# Shaping a minibinder for a cyanobacterial nucleotidyltransferase domain

The target is a nucleotidyltransferase domain-containing protein from Cyanophyceae.

Target sequence: MLKTATLTAECLQNMTDTIVSEVDPDKVILFGSHARGEANQQSDVDLLVVTTQPFGPQNSRRGMAARLGRSLSRFLIPTDILLYTTEEVEAWQGSRNHVITQAMKEGQVLYERSRSGQGSTASSLS

Starting binder: SNKLIELIILIIRMIRRIIRNYARYRDDDDDDDDDDADILLKILASDDDDDREFAKDLASFIKDLIKKAAEILAQ

Structure prediction before any mutation:
């Protein structure tokens, strides 16, 4: 069990399903070494969780981070979890060096809420 | 055994990540946060409701991990 070095697709899917159940996000994005195919036994899983509702007294960002930490702890995989709203992600998309920009650029989308009509303009990256 | 050592290392990495994931979003009135132990001590001393709830959750997680490690040692 603990000898297993590699994050399996099944485990990652189960972690994603847990996140979706807990916070009902817009997106869950895998980034970092696992997304680049460079992970080893010592690599943490890096996740960006993009949420819709703003954070505030009734929806604490720290509280959500704590709840996810508790809910994901059973997988016994060290996981770095970034929690940002869609609005915050959009505000940072122009920044070349921000971790959010790197996650959106290099990441593998594990979950995306079913929506139509996302954004009218596309920046071609071909 | 090597398996127990690997479990201990994993547990330490898990605890560090749980603390850092939470602490990232604390209002930072600590200009000299240096390491995980200092961060945890500040959370444990805090009067904030979110910090108190987090500390309870972390304690429960650590208790579960210690229990698991003890079961391995008994084998």
């Amino acid at each position: 069990m603990l000898k297993t070095a590699t994050l399996t697709a099944e485990c990652l899917q189960n972690m994603t399903d847990t996140i979706v159940s807990e916070v009902d996000p817009d997106k869950v994005i895998l980034f970092g070494s696992h997304a680049r195919g460079e992970a080893n036994q010592q690599s943490d899983v890096d996740l960006l969780v993009v949420t819709t509702q703003p954070f505030g007294p009734q929806n604490s960002r720290r509280g959500m981070a704590a709840r996810l930490g508790r809910s994901l702890s059973r997988f016994l995989i060290p996981t770095d979890i970034l929690l940002y709203t869609t609005e915050e992600v959009e505000a940072w998309q122009g920044s070349r060096n921000h971790v959010i920009t790197q996650a959106m650029k290099e990441g593998q989308v594990l979950y995306e809420r079913s929506r139509s009509g996302q954004g009218s303009t596309a920046s071609s990256l071909s | 055994s090597n398996k127990l050592i690997e479990l201990i290392i994993l547990i330490i990495r898990m605890i560090r990540r749980i603390i850092r994931n939470y602490a990232r979003y604390r209002d930072d009135d600590d200009d000299d946060d240096d390491d995980d132990a200092d961060i945890l001590l500040k959370i444990l001393a805090s009067d904030d409701d979110d910090d108190r709830e987090f500390a309870k959750d972390l304690a429960s997680f650590i208790k579960d991990l210690i229990k698991k490690a003890a079961e391995i040692l008994a084998q």

Every structure and outcome here is a computed prediction rather than a measurement.

## Helix 1 and the loop beyond it

The first variant makes R13H+R26E in the starting binder, which serves as the template, meaning the best design so far. Binder R13 forms a salt bridge with target D44, hydrogen-bonds to the Q42 backbone and rests on P78. Binder R26 sits against a like charge, target R62.

Relative to the template, the pair is predicted to disfavor complex formation and is dropped. H13 hydrogen-bonds to target D44 but gives up Q42, E26 only grazes target R62, and binder R17 loses target D80. The lost salt bridges probably outweigh any relief from repulsion.

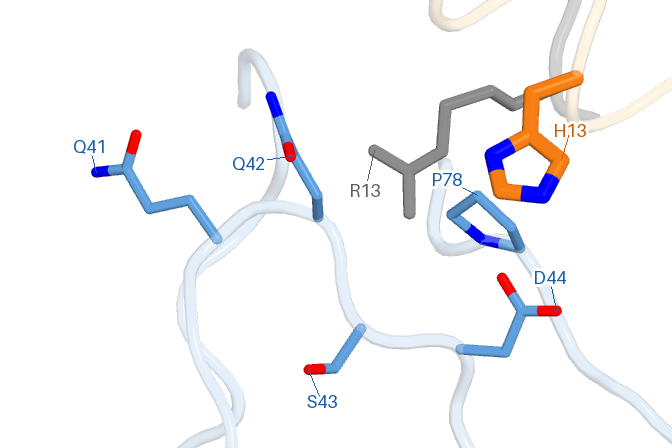
R13H beside target Q42, D44 and P78, with the old side chain in gray, the new one in orange and target residues in blue. Dashes in these pictures mark polar contacts in a single prediction; a bond that most other predictions lack is treated as absent in the text.

Y25E replaces a binder tyrosine that lies against target R61, R62, A65 and L83 and hydrogen-bonds to the L83 backbone. The variant is predicted to be about as good a binder as the template, which keeps Y25. Glutamate touches the same residues and pairs with target R61, perhaps offsetting the lost ring and hydrogen bond.

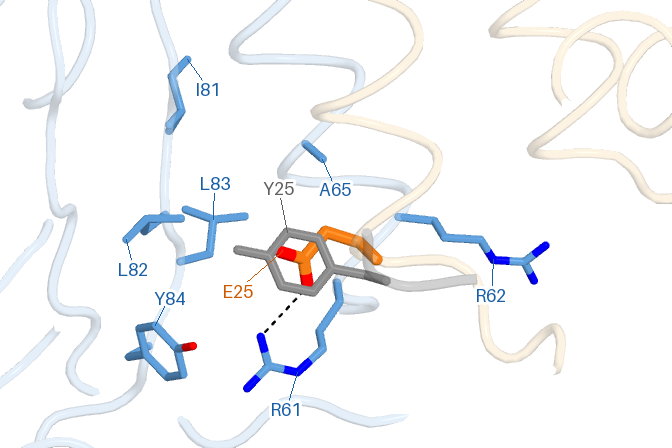
Y25E among target R61, R62, A65 and L83.

In R24L+F54Y, the binder's original R24 pairs with target D80, hydrogen-bonds to the I81 backbone and touches L82, while its F54 rests on target A66. The mutations seem to hurt predicted binding, and neither is kept. Y54 still meets target A66, but L24 only brushes L82 and Y84. Losing arginine's polar contacts is the likelier cause, though neither mutation is tested alone.

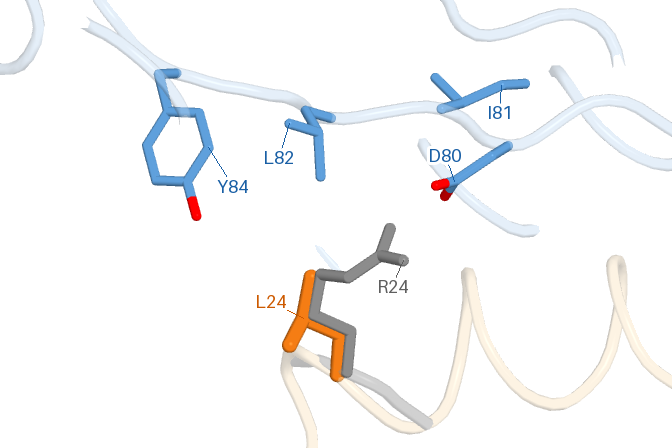
R24L near target D80, I81, L82 and Y84.

## Helix 3 and the target helix

D57I changes a binder aspartate that lies against target R70. The predicted consequence for complex formation is a gain, and this variant becomes the template. I57 touches both A66 and R70 on the target, while binder F61 gains target G69. The aspartate formed no salt bridge here, so a nonpolar side chain plausibly makes better use of the alanine and the arginine's hydrocarbon stem.

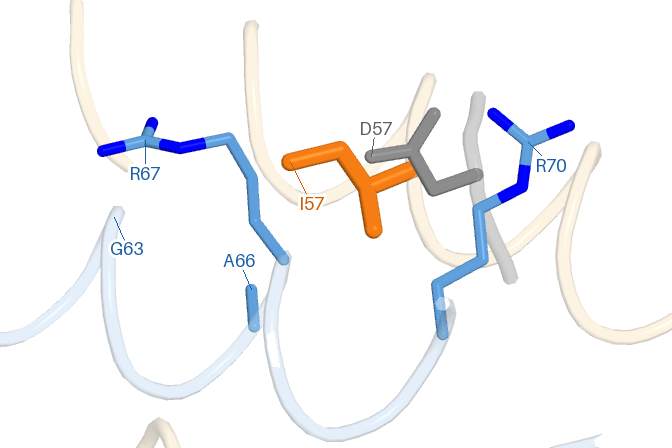
D57I facing target A66 and R70.

D48S+F61L alters binder D48, which pairs with target R62, and binder F61, which spans target G69, R70 and S73. The variant shows essentially unchanged binding in the model and is not adopted. S48 hardly reaches target R62, and L61 retains only R70. Binder Y22 picks up target A66 but loses its hydrogen bond to R62. The contacts do not explain why these losses cost so little.

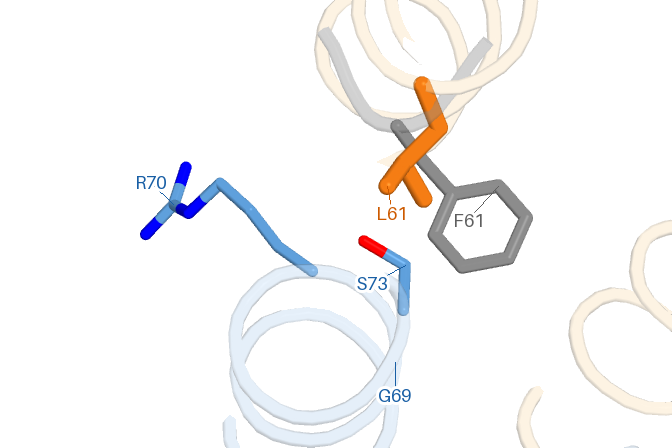
F61L alongside target G69, R70 and S73.

## The middle and far end of helix 1

M14H+R17K changes neighbors on one face of the helix. Binder M14 nestles against target S73, L76 and P78, while binder R17 bridges target D44 and D80. If tested, this variant is expected to come out far behind the template, so it is discarded.

K17 keeps both salt bridges, and H14 hydrogen-bonds to the backbone of target L76 and I77. A polar ring may suit this greasy loop poorly despite those bonds, but the pair cannot separate that from lysine's effect.

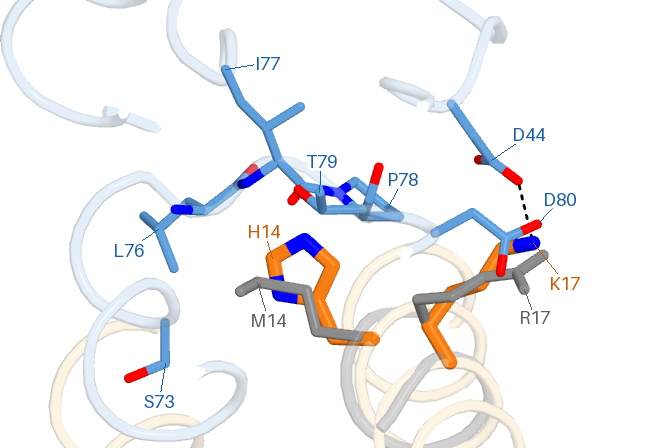
M14H and R17K with target D44, L76, I77, P78 and D80.

M14W+D64T replaces the same methionine along with binder D64, which forms a salt bridge with target R70. Relative to the template, the pair is predicted to strongly disfavor complex formation and is rejected. W14 touches target L76, I77 and P78 but not S73, T64 has no lasting contact, and binder L10 slips off target L2 and L76. Crowding by tryptophan and the missing salt bridge could both contribute.

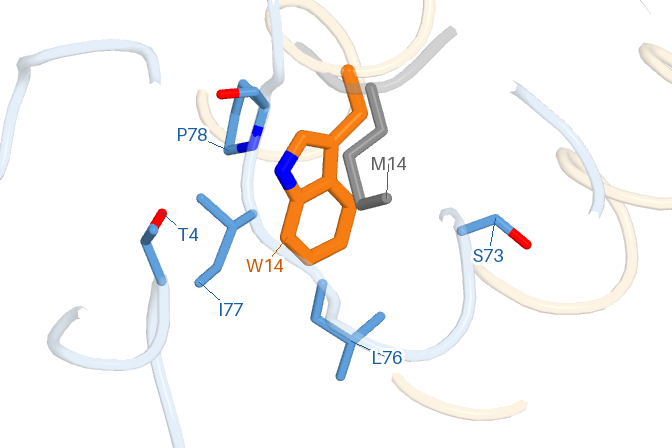
M14W near target S73, L76, I77 and P78.

Y22W enlarges a binder ring that leans on target R62 and hydrogen-bonds to it. Versus the template, this is probably the weaker binder according to the prediction, so Y22 stays. W22 adds contact with target A66 but lacks the hydrogen bond, and binder D50 loses its bond to target S60. The larger ring may disturb the arrangement around target R62.

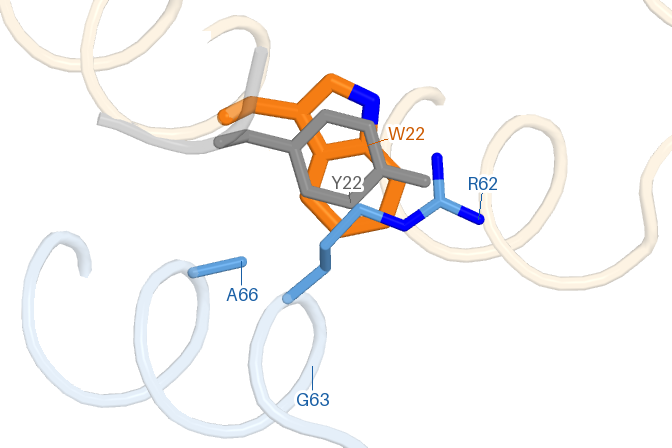
Y22W beside target R62, G63 and A66.

Y25E+F61W revisits the binder tyrosine beside target R61 and L83, and the phenylalanine across target G69, R70 and S73. The combination seems to hurt modelled binding and is set aside. E25 again pairs with target R61, but W61 merely skims S73, and binder I18 and I57 lose target G69 and A66, respectively. Since Y25E was neutral on the earlier template, suspicion falls on the tryptophan.

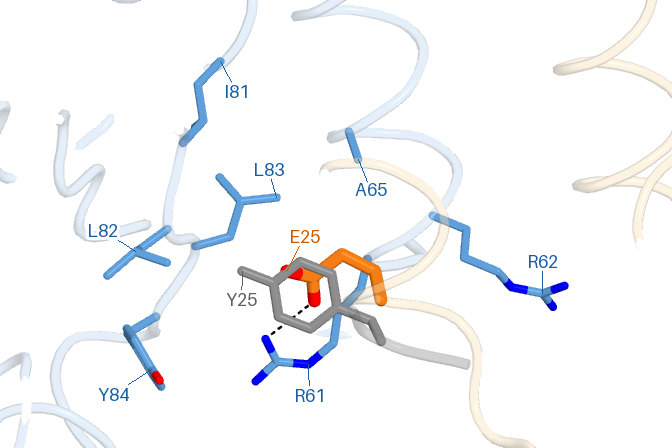
Y25E with target R61, R62, A65 and L83.

## Around target P78 and the adjoining strand

R13G removes the binder side chain that reaches target Q42, D44 and P78. The computed consequence for complex formation is a loss, and R13 stays. Glycine retains only a faint contact with target P78. The missing salt bridge and hydrogen bond are likely causes, and glycine may also loosen the helix.

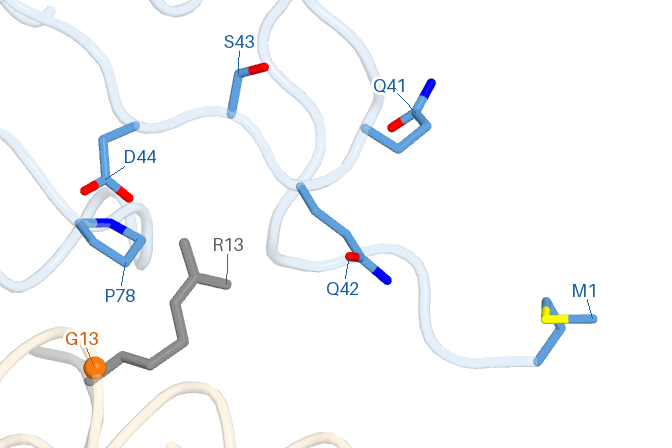
R13G near target Q42, D44 and P78.

L10M swaps out a binder leucine that touches target L2, L76 and P78. The variant shows poorer predicted binding and is not kept. M10 holds target L76 and P78 but loses L2. That contact also vanished with D48S+F61L at no clear cost, so it is a weak explanation. Branched leucine may simply fit better than flexible methionine.

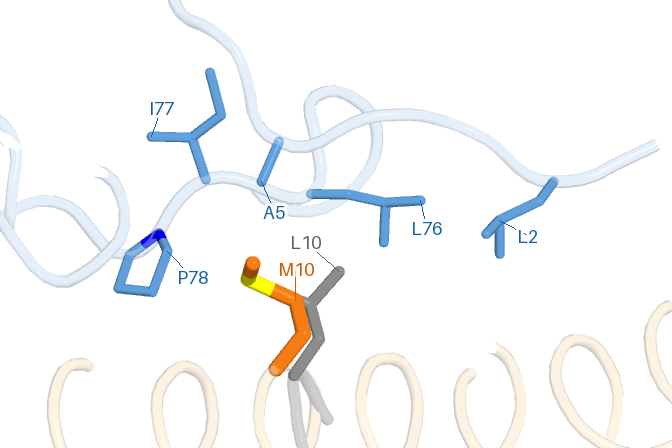
L10M among target L2, L76 and P78.

N21E changes a binder asparagine that hydrogen-bonds to the backbone of target T79 and I81. If tested, it is expected to come out roughly level with the template, which keeps N21. E21 preserves the bond to target I81, loses T79 and approaches the like charge of D80. New contacts from binder M14 to target I77 and binder L65 to target S73 may compensate.

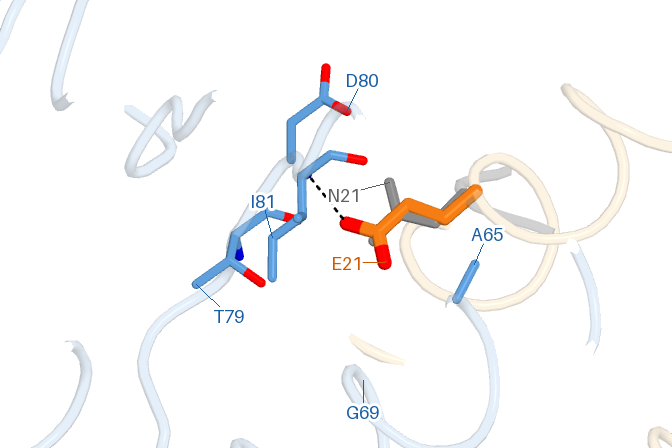
N21E along target T79, D80 and I81.

## Along the target helix, from R61 to R74

F61W, this time alone, enlarges the binder ring lying across target G69, R70 and S73. Relative to the template, it is predicted to disfavor complex formation, so F61 remains. W61 hydrogen-bonds to target S73 but leaves G69 and R70. Since the smaller leucine was tolerated alongside D48S, tryptophan may be too bulky to settle against this helix.

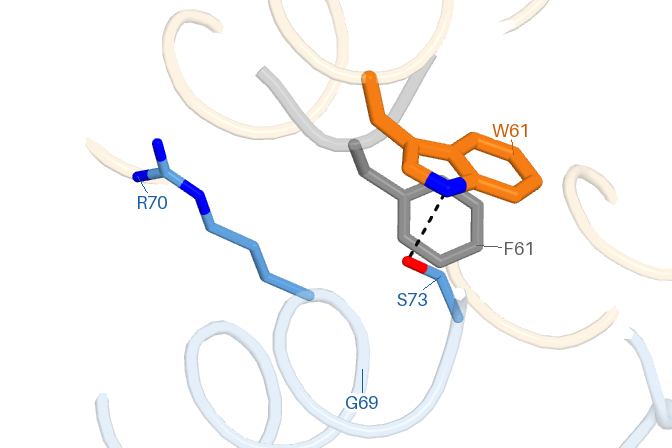
F61W facing target G69, R70 and S73.

Y25F+K68L removes the hydroxyl from binder Y25, which hydrogen-bonds to the target L83 backbone, and replaces binder K68, which touches target L76. Versus the template, the variant is predicted to be the stronger binder. It becomes the new template, with both mutations joining D57I.

F25 keeps target R61, R62, A65 and L83 and adds Y84, while L68 reaches target R74 as well as L76. Broader nonpolar contact probably helps, although either mutation, or both, could be responsible.

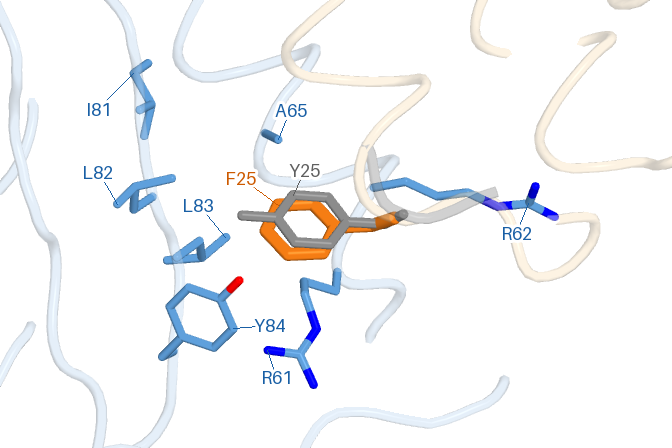
Y25F among target R61, R62, A65, L83 and Y84.

I18N puts a polar side chain where the binder's isoleucine touches target G69. It seems not to matter for predicted binding, and the template keeps I18. N18 makes only glancing contact with target G69 and R70, and the other contacts hold, suggesting that this position contributes little.

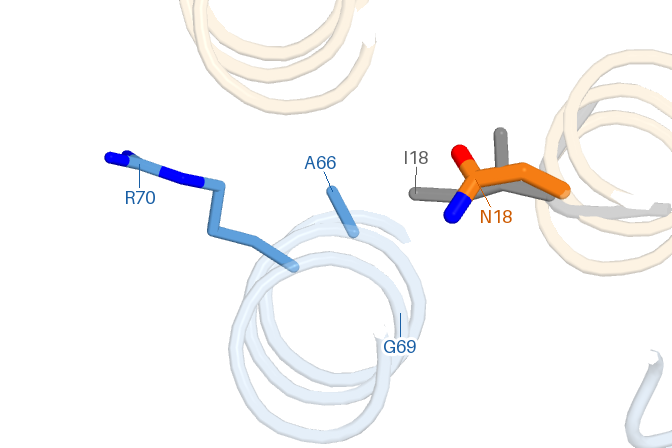
I18N near target A66, G69 and R70.

## The target's acidic patch and hydrophobic surfaces

R17T shortens the binder arginine that bridges target D44 and D80 and lies along P78 and T79. The predicted consequence for complex formation is a loss, so R17 stays. T17 touches only target P78, and binder L68 loses target R74. A short, neutral side chain cannot pair with either acid, which probably explains the result.

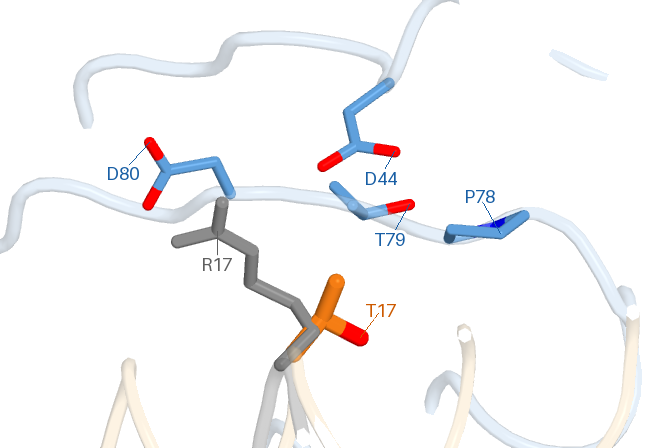
R17T with target D44, P78, T79 and D80.

R13Y puts a ring in place of the binder arginine that engages target Q42, D44 and P78. The variant shows far poorer binding in the model and is rejected. Y13 hydrogen-bonds to target D44 and touches P78 but loses Q42, while binder R17 loses its salt bridge to target D80. R17 also lost that bridge with R13H+R26E, so a ring here may disturb its neighbor as well as removing a charge.

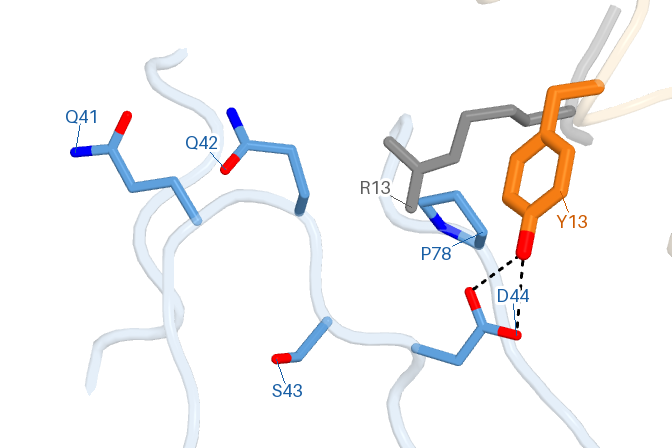
R13Y beside target Q42, D44 and P78.

M14H alone replaces the binder methionine that now touches target S73, L76, I77 and P78. If tested, it is expected to fall far behind the template, which keeps M14. H14 stays on the loop but loses target S73, and binder F61 comes away from target G69 and R70.

Histidine is thus enough for a large predicted loss without R17K. Every ring tried at binder position 14 loses target S73, suggesting that this site needs a slim, flexible, nonpolar chain.

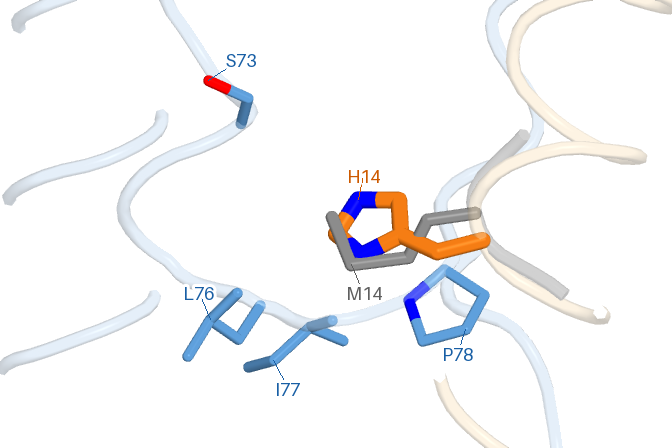
M14H against target S73, L76, I77 and P78.

F25L+F54L replaces two binder rings: F25, against target R61, R62, A65, L83 and Y84, and F54, against target A66. Relative to the template, the pair is predicted to strongly disfavor complex formation and is dropped. L54 still touches target A66, but L25 retains only R61 and R62. Leucine's shorter reach at position 25 is the visible suspect, though F54L may share the blame.

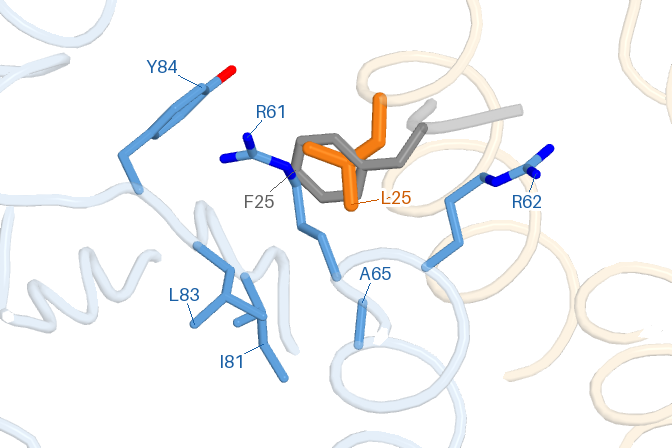
F25L with target R61, R62, A65, L83 and Y84.

## What this target wants from a binder

The best design overall carries D57I+Y25F+K68L. It is predicted to bind better than the starting design, and its interface is modelled with confidence.

Final binder: SNKLIELIILIIRMIRRIIRNYARFRDDDDDDDDDDADILLKILASDDDDDREFAKILASFIKDLIKLAAEILAQ

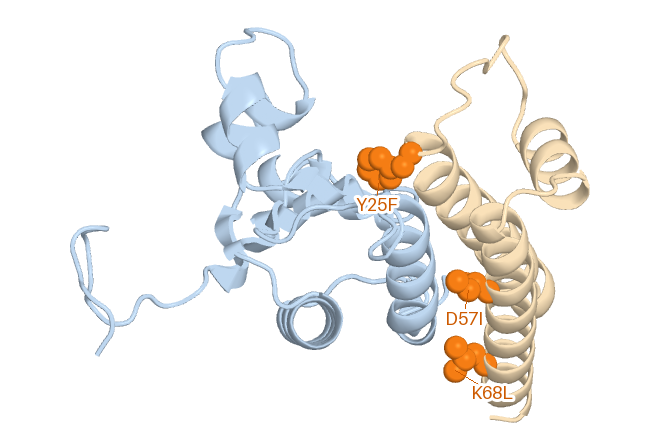
The final complex, with the target in pale blue, the binder in pale orange and the side chains from D57I, Y25F and K68L as orange spheres.

On binder helix 1, the predictions favor arginines at 13 and 17, and probably 24, facing target D44 and D80. They favor leucine at 10 and especially methionine at 14 against the target's L76 to P78 loop, and tyrosine at 22 beside target R62. Binder position 25 seems to need a side chain that reaches target L83. Phenylalanine does so in the best design, and tyrosine and glutamate also manage it. Binder positions 18 and 21 each tolerate the one substitution tried.

On binder helix 3, the predictions favor nonpolar contact with the target helix: isoleucine at 57, phenylalanine at 61 and, at least alongside F25, leucine at 68. Phenylalanine stays at 54, though its own contribution is never isolated.

The predictions argue against rings at binder positions 13 and 14, tryptophan at 22 or 61, removing the positive charges opposite the target's acids, and shrinking 25 and 54 together. A new hydrogen bond does not appear to make up for a lost salt bridge or a poorer fit at these sites.